Fitting a nanobody to a phage minor tail protein

An aspartate surrounded by leucines marked the binding site on the minor tail protein from Caudoviricetes. It placed a negative charge on a largely nonpolar stretch of helix, beside an extended loop whose backbone was available for hydrogen bonding. All structures and binding outcomes described here were computed, and none was measured in a laboratory.

Target sequence: MSDTRKLGTIVTETPVTIEDVNSSRLELKVGGKIIAVAEKDTWRDDGNWTVSPTAITYVNGFIVVSESEAEDALEDLGLLYMSLKRGEL

Starting nanobody sequence: QVQLVESGGGLVQAGGSLRLSCAASGFTFSKHMMAWYRQAPGKQRELVAAIHPIIGTYYADFVKGRFTISRGNAKNTVYLQMNSLSVEDTAVYYCATATYTPSGGVVFYWGQGTQVTVSS

In silico complex, binder last:
Amino acid sequence: MSDTRKLGTIVTETPVTIEDVNSSRLELKVGGKIIAVAEKDTWRDDGNWTVSPTAITYVNGFIVVSESEAEDALEDLGLLYMSLKRGEL
Amino acid sequence: QVQLVESGGGLVQAGGSLRLSCAASGFTFSKHMMAWYRQAPGKQRELVAAIHPIIGTYYADFVKGRFTISRGNAKNTVYLQMNSLSVEDTAVYYCATATYTPSGGVVFYWGQGTQVTVSS
Repeated sequence: MSDTRKLGTIVTETPVTIEDVNSSRLELKVGGKIIAVAEKDTWRDDGNWTVSPTAITYVNGFIVVSESEAEDALEDLGLLYMSLKRGEL
Repeated sequence: QVQLVESGGGLVQAGGSLRLSCAASGFTFSKHMMAWYRQAPGKQRELVAAIHPIIGTYYADFVKGRFTISRGNAKNTVYLQMNSLSVEDTAVYYCATATYTPSGGVVFYWGQGTQVTVSS
């Protein structure tokens, strides 16, 4: 079994996933709850994605210029969310 | 291997200031979120502030504008400038980062901490 008390390292088992819902929407989920979304602007067709935190207080939405950047942003929002949640452990 | 080494703690009078530093290695510092946590005796470790190169900064409500998190990418160092300290700020302060496991979980890393003691 893993040692969860080693030298400032804690492993959480709560799943953090980025789900590709369709070609213009990604969802960041933690334990099945949507925490943030990324949506491609299909009507302007400029390739930009809007990243919108939906369950992270004090973090505003922002625009990135590619799907790859949207995925990176969602990953980092997941880490921020878990950092806030870590304070409740 | 991720290593985080905090420094800059000490004893300070209420109303005083301290600047904490955290030297980071073993990961791509410039792309990662960095955070400061604190833990007072008998209490849970709590998030103080976080900084991310794209998302920006986050501060816990109790900070009330008194602390500033910043980063120096040339030195792979994150800082916490702490002003207007009160006795309630007495704690061990930890620098932290986090990453995903292959299974989609999260691993947190922090150092051994630096003690901040505020006397009245």

In the starting model, that aspartate, Asp76, formed a hydrogen bond with His52 in the binder's second complementarity-determining region (CDR2). The binder's CDR3 paired with the backbone of target Ile10, Thr12 and Val16 and laid side chains against target Leu79 and Met82. Each candidate was made from, and compared with, the working design, meaning the best sequence found up to that point.

The first candidate combined H52A and I55V and was predicted to bind better. Binder Ala52 still touched target Asp76 but lacked the histidine's hydrogen bond, while Val55 kept target Asp76 and Leu77 and lost Val59 and Phe62. Binder Ile54 gained contacts with target Asp72 and Ala73 and a backbone hydrogen bond to Asp76. The smaller side chains may have let the loop settle differently, though neither could be credited alone. Both entered the working design.

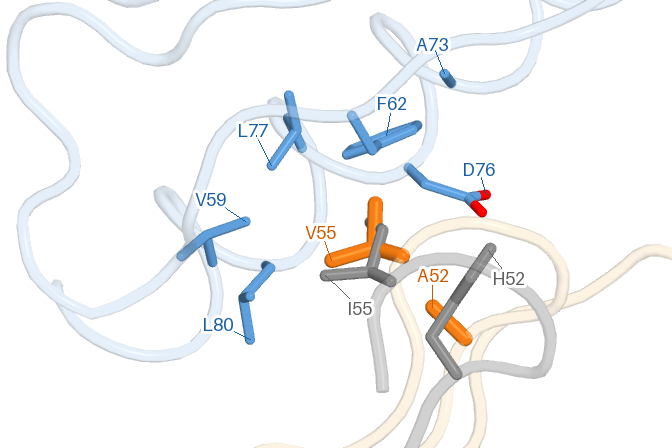
H52A and I55V are shown near target Phe62, Asp76 and Leu77, with old side chains gray, new ones orange and target residues blue. Only one of the repeated predictions is pictured each time, with dashes for its possible hydrogen bonds; the text follows the consensus of the predictions, so the two can differ.

With I54L and V107L, predicted affinity was about the same. Binder Leu54 stayed against target Asp72 and Ala73, exchanged Phe62 for Glu69 and lost the backbone hydrogen bond to Asp76. Binder residue 107 moved from target Val11 to Thr9. These conservative substitutions seemed mainly to redistribute contacts, and neither was kept.

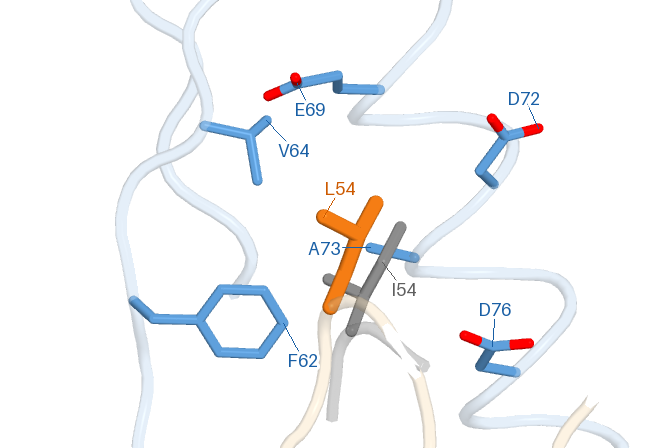
I54L is shown with target Phe62, Glu69, Asp72, Ala73 and Asp76.

M33L, in CDR1, left computed binding essentially unchanged. Leucine lay against target Leu79 and Leu80 just as methionine had, suggesting that either hydrophobic side chain could cover this patch. The working design retained Met33.

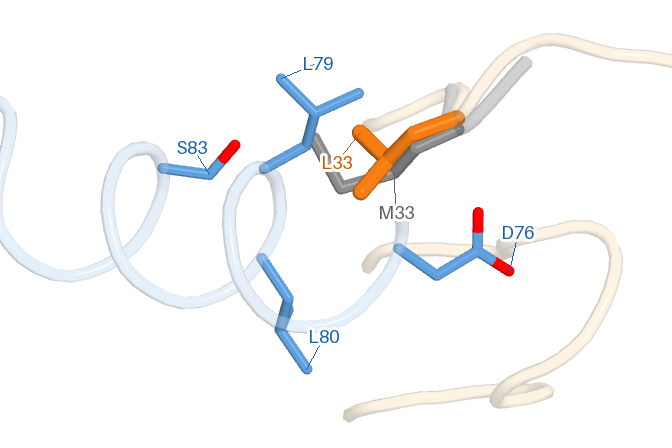
M33L is shown beside target Leu79 and Leu80.

The CDR2 substitution Y58N performed on a par with the working design in silico. The binder's tyrosine had touched the target's own Tyr58, along with Leu80 and Leu84. Asparagine kept the Leu80 contact and formed a hydrogen bond to the backbone of target Tyr58. That polar interaction may have offset the lost ring surface, and the substitution was set aside.

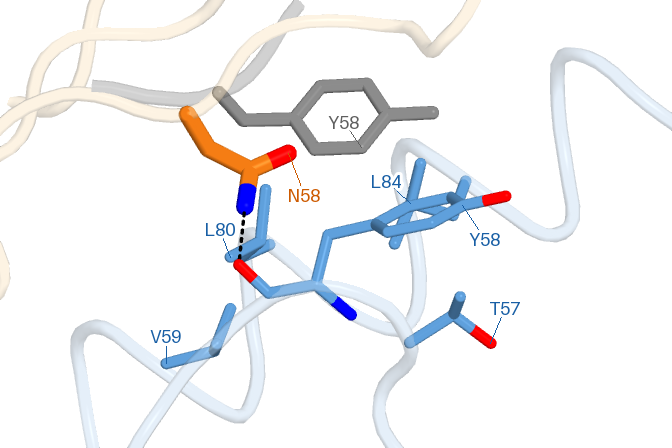
Binder Y58N is shown with target Tyr58, Leu80 and Leu84.

Pairing Y58F with F108W was computed to be neutral. Binder Phe58 preserved the tyrosine's contacts, implying little role for the hydroxyl. In CDR3, Trp108 met target Met82, Ser83 and Arg86 as phenylalanine had and maintained the backbone pairing with Ile10, while binder Tyr100 lost contact with target Gly78. The larger ring found no new partner, and the working design stood.

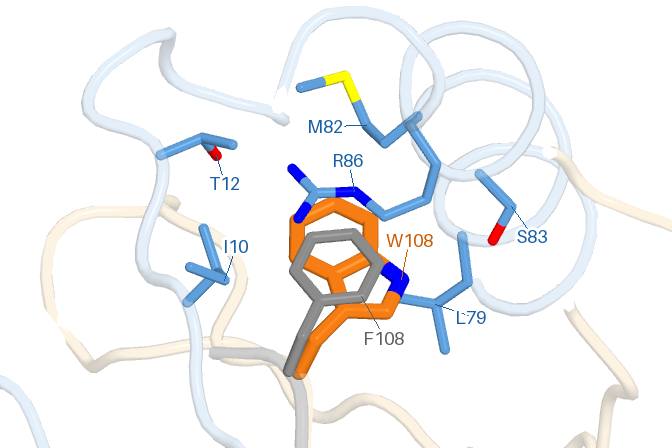
F108W is shown among target Ile10, Met82, Ser83 and Arg86.

The candidate carrying A98W and F108S was predicted to bind about equally well. Binder Ala98 had only grazed target Leu79, whereas tryptophan rested on Leu79 and Ser83. Binder Ser108 gave up the phenylalanine's contacts with target Met82, Ser83 and Arg86, and its hydrogen bonding shifted from Ile10 to Thr9. Bulk added at one CDR3 position possibly compensated for bulk removed at another. Neither substitution was adopted.

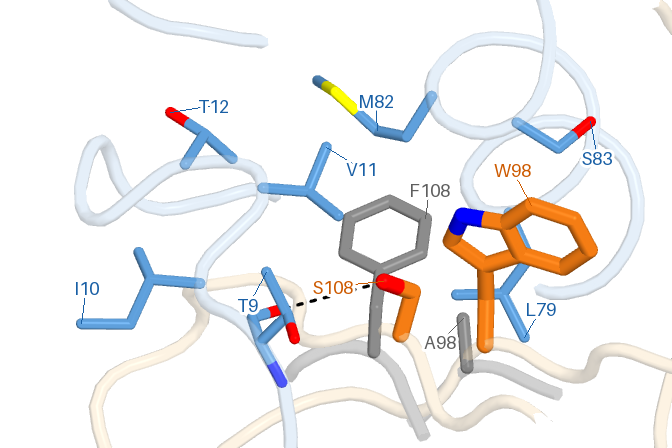
A98W and F108S are shown with target Thr9, Ile10, Leu79, Met82 and Ser83.

H32S together with P53S made no appreciable difference to predicted affinity. Binder residue 32 had no persistent target contact in either form, and serine at 53, like proline, only brushed target Asp76. Both positions appeared to tolerate a small polar residue, but the working design kept the originals.

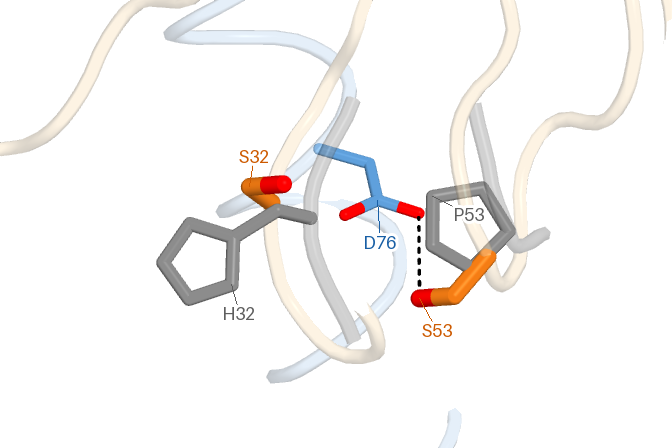
H32S and P53S are shown with target Asp76.

When V55I was combined with G105Q, computed binding went up. The restored binder Ile55 reached beyond valine's partners, target Asp76 and Leu77, to Phe62, Ala73 and Leu80, and its backbone formed a hydrogen bond to Asp76. In CDR3, Gly105 had scarcely met the target, whereas glutamine lay against target Val11 and bonded to the backbone of Thr12. Fuller nonpolar packing, a better hold on the loop, or both could have been responsible. The pair joined Ala52 in the working design.

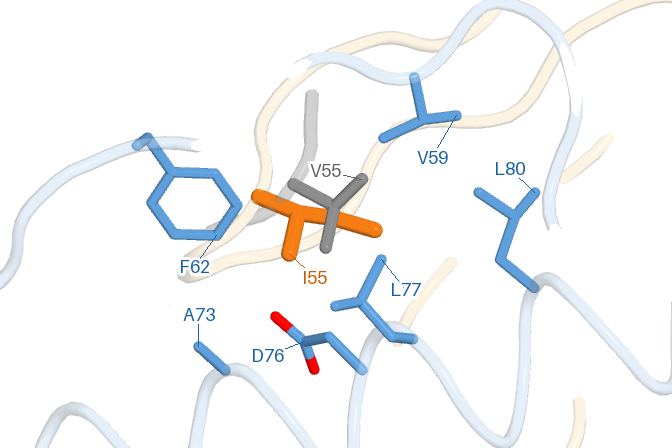
V55I is shown among target Phe62, Ala73, Asp76, Leu77 and Leu80.

The candidate with A52H and Y58V underperformed in silico. Binder His52 recovered its hydrogen bond to target Asp76, but binder Ile54 lost contact with target Glu69 and Asp72. Valine at binder position 58 touched target Tyr58 and Leu80 and no longer reached Val59 or Leu84. The cost could not be assigned to either substitution, although the recovered bond evidently did not outweigh it. Both were discarded.

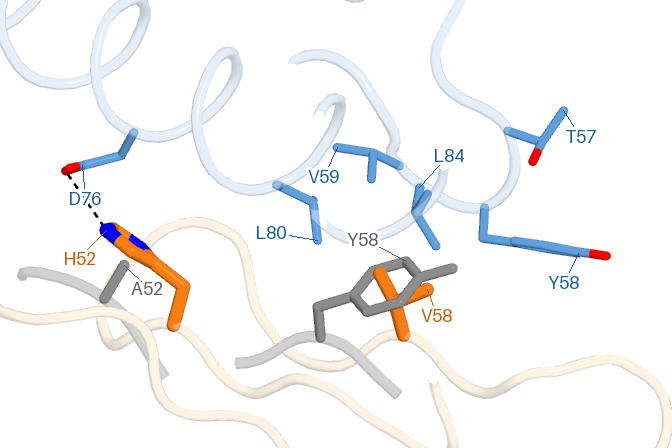
Binder A52H and Y58V are shown with target Tyr58, Val59, Asp76, Leu80 and Leu84.

A52F, made alone, gave higher predicted affinity. Alanine had contacted only target Asp76, while phenylalanine also extended over Leu79 and Leu80. Covering these leucines with a nonpolar ring probably explained the gain, which came even though binder Met33 lost target Leu80 and binder Tyr37 lost a hydrogen bond to target Ser83. A position facing a charged residue could thus be well served by matching that residue's hydrophobic neighbors. Phe52 was carried forward.

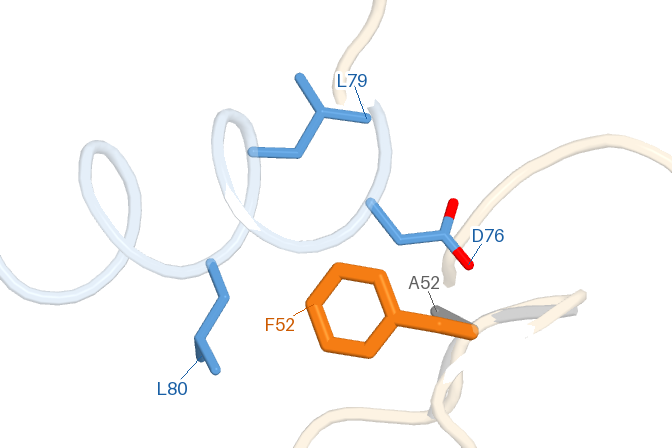
A52F is shown against target Asp76, Leu79 and Leu80.

P53R was computed to be unfavorable. Where proline had made only glancing contact, binder Arg53 formed a salt bridge with target Asp72 and a backbone hydrogen bond to Asp76. Among other shifts, however, the binder's framework lost the salt bridge from Glu46 to target Arg86 and the contact from Tyr37 to target Leu89. Since serine had been tolerated earlier, removing proline was a less likely cause than adding a long, charged side chain that altered how the nanobody sat. Pro53 stayed.

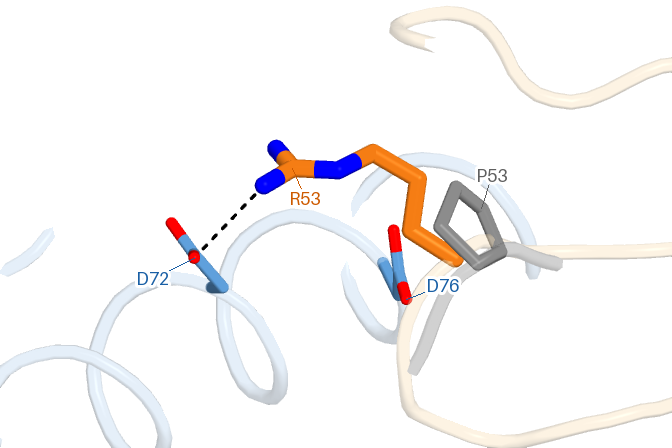
P53R is shown beside target Asp72 and Asp76.

The combination of F52V and P53K was predicted to bind far worse. Binder Val52 touched target Asp76 but fell short of Leu79 and Leu80. Binder Lys53 gained a backbone hydrogen bond to Asp76 while Ile55 lost its own, and the salt bridge from binder Glu46 disappeared. The result was consistent with both the value of the ring at 52 and a penalty for long cationic residues at 53, without separating them. The pair was rejected.

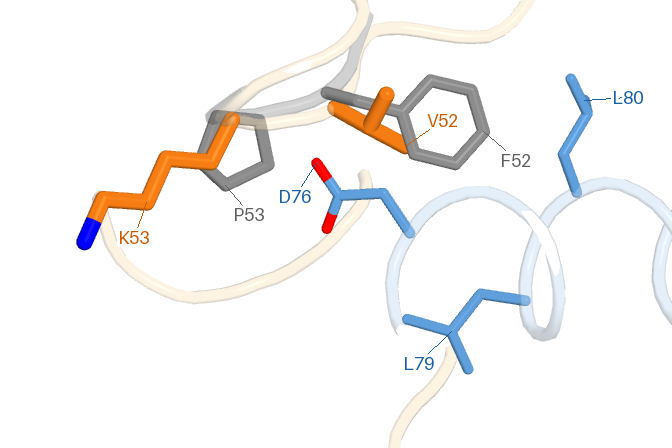
F52V and P53K are shown with target Asp76, Leu79 and Leu80.

After Q105Y, computed binding stayed roughly level. Tyrosine gave up glutamine's contact with target Val11 and its hydrogen bond to Thr12, lying instead along Glu13, Thr14 and Pro15. The target loop apparently offered two comparable ways to engage it. Gln105 remained in the working design.

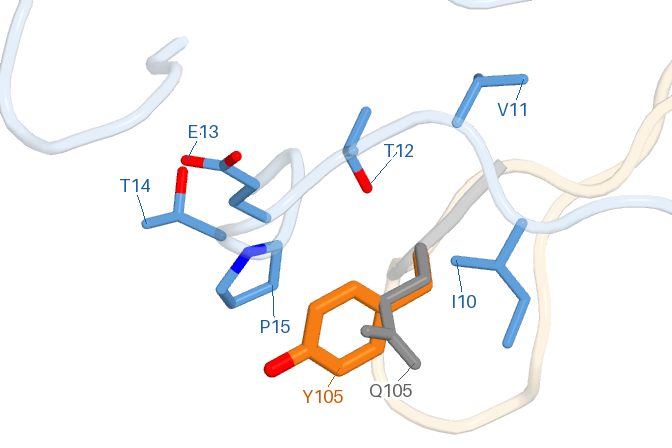
Q105Y is shown along the target segment from Ile10 to Pro15.

With I55R and Q105S, predicted affinity was much lower. Binder Arg55 retained only target Phe62, losing isoleucine's contacts with Ala73, Asp76, Leu77 and Leu80 and its backbone hydrogen bond. Binder Phe52 also lost target Leu79. Ser105 no longer touched target Val11 but still bonded to Thr12. The heavier losses pointed to arginine, whose charged group would suit a mostly nonpolar pocket poorly even with an aspartate nearby, although it was not tested alone. Neither substitution was kept.

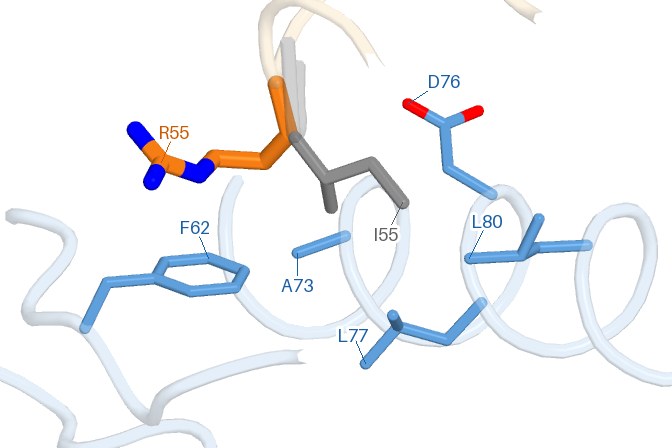
I55R is shown among target Phe62, Ala73, Asp76, Leu77 and Leu80.

Computed binding went down with A98M and Y109S. Methionine reached target Met82, Ser83 and Arg86, which alanine had not, but binder Phe108 lost Met82, suggesting competition for the same surface. Binder Tyr109 had rested on target Leu7 and Gly8, whereas serine only skimmed Gly8 and Thr9. The binder's Glu46 salt bridge was also lost. Either substitution could have contributed, and the working design was unchanged.

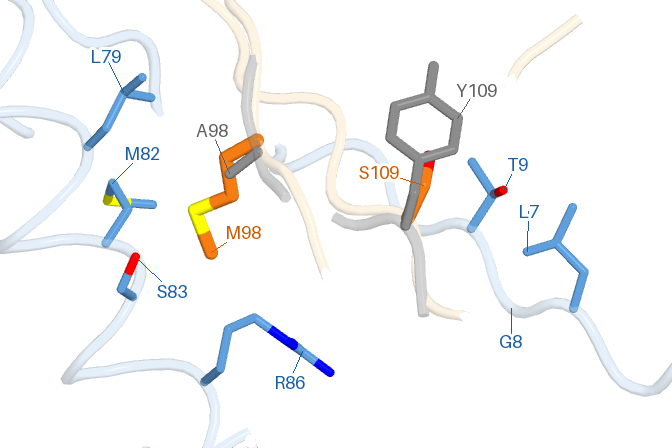
A98M and Y109S are shown with target Leu7, Gly8, Met82, Ser83 and Arg86.

The candidate bearing V106H and Y109I underperformed by a wide margin in silico. Binder His106 kept the backbone pairing with target Thr12 and the contact with Met82, but lost valine's contact with Leu79 and a further hydrogen bond to Thr12. Binder Gln105 lost its bond to Thr12 too, Glu46 lost its salt bridge, and Ile109 hardly reached the segment that tyrosine had covered. A larger, more polar residue at 106 may have fitted poorly between helix and loop, though its effect was not separable from the loss of Tyr109. Both substitutions were dropped.

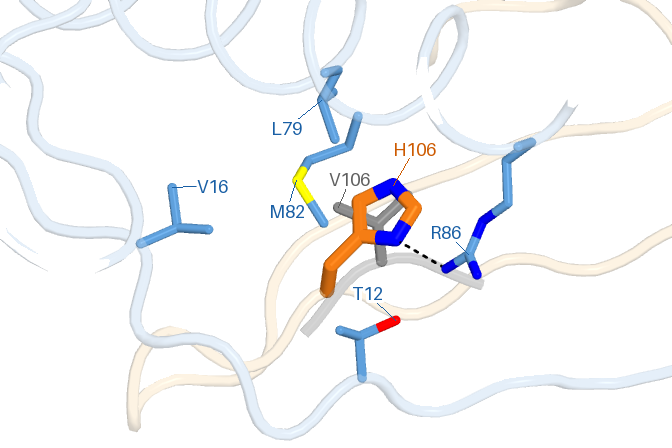
V106H is shown with target Thr12, Val16, Leu79 and Met82.

The best design overall was therefore the one produced by A52F. It differed from the start by H52F and G105Q, position 55 having returned to isoleucine. It was predicted to bind far better than the starting nanobody, and its interface was modelled with confidence.

Final nanobody sequence: QVQLVESGGGLVQAGGSLRLSCAASGFTFSKHMMAWYRQAPGKQRELVAAIFPIIGTYYADFVKGRFTISRGNAKNTVYLQMNSLSVEDTAVYYCATATYTPSGQVVFYWGQGTQVTVSS

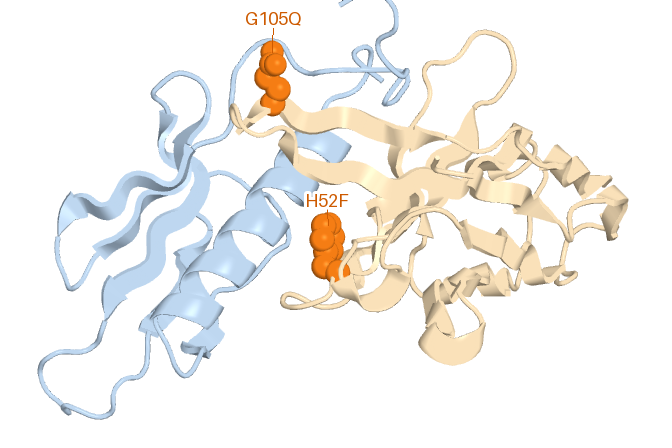
The final complex is shown with the target pale blue, the binder pale orange and the side chains from H52F and G105Q as orange spheres.

Against this target, the predictions favored nonpolar cover around Asp76, with the binder backbone at 54 and 55 supplying hydrogen bonds to the aspartate. Phenylalanine at binder position 52 covered target Leu79 and Leu80, and a branched aliphatic residue at 55 sat against Leu77. In CDR3, the favored arrangement held Tyr100, Val106 and Phe108 against the helix, paired backbone with the target loop, and included glutamine or tyrosine at 105 and tyrosine at 109. Framework Tyr37, Glu46 and Leu47 completed the interface, while positions 33, 54, 58 and 107 tolerated some variation, as did 108. The predictions argued against long positive side chains at 53 or 55, despite the nearby acids, and against shrinking Phe52. On the evidence of paired substitutions only, they also discouraged histidine at 106 and removal of the aromatic ring at 109.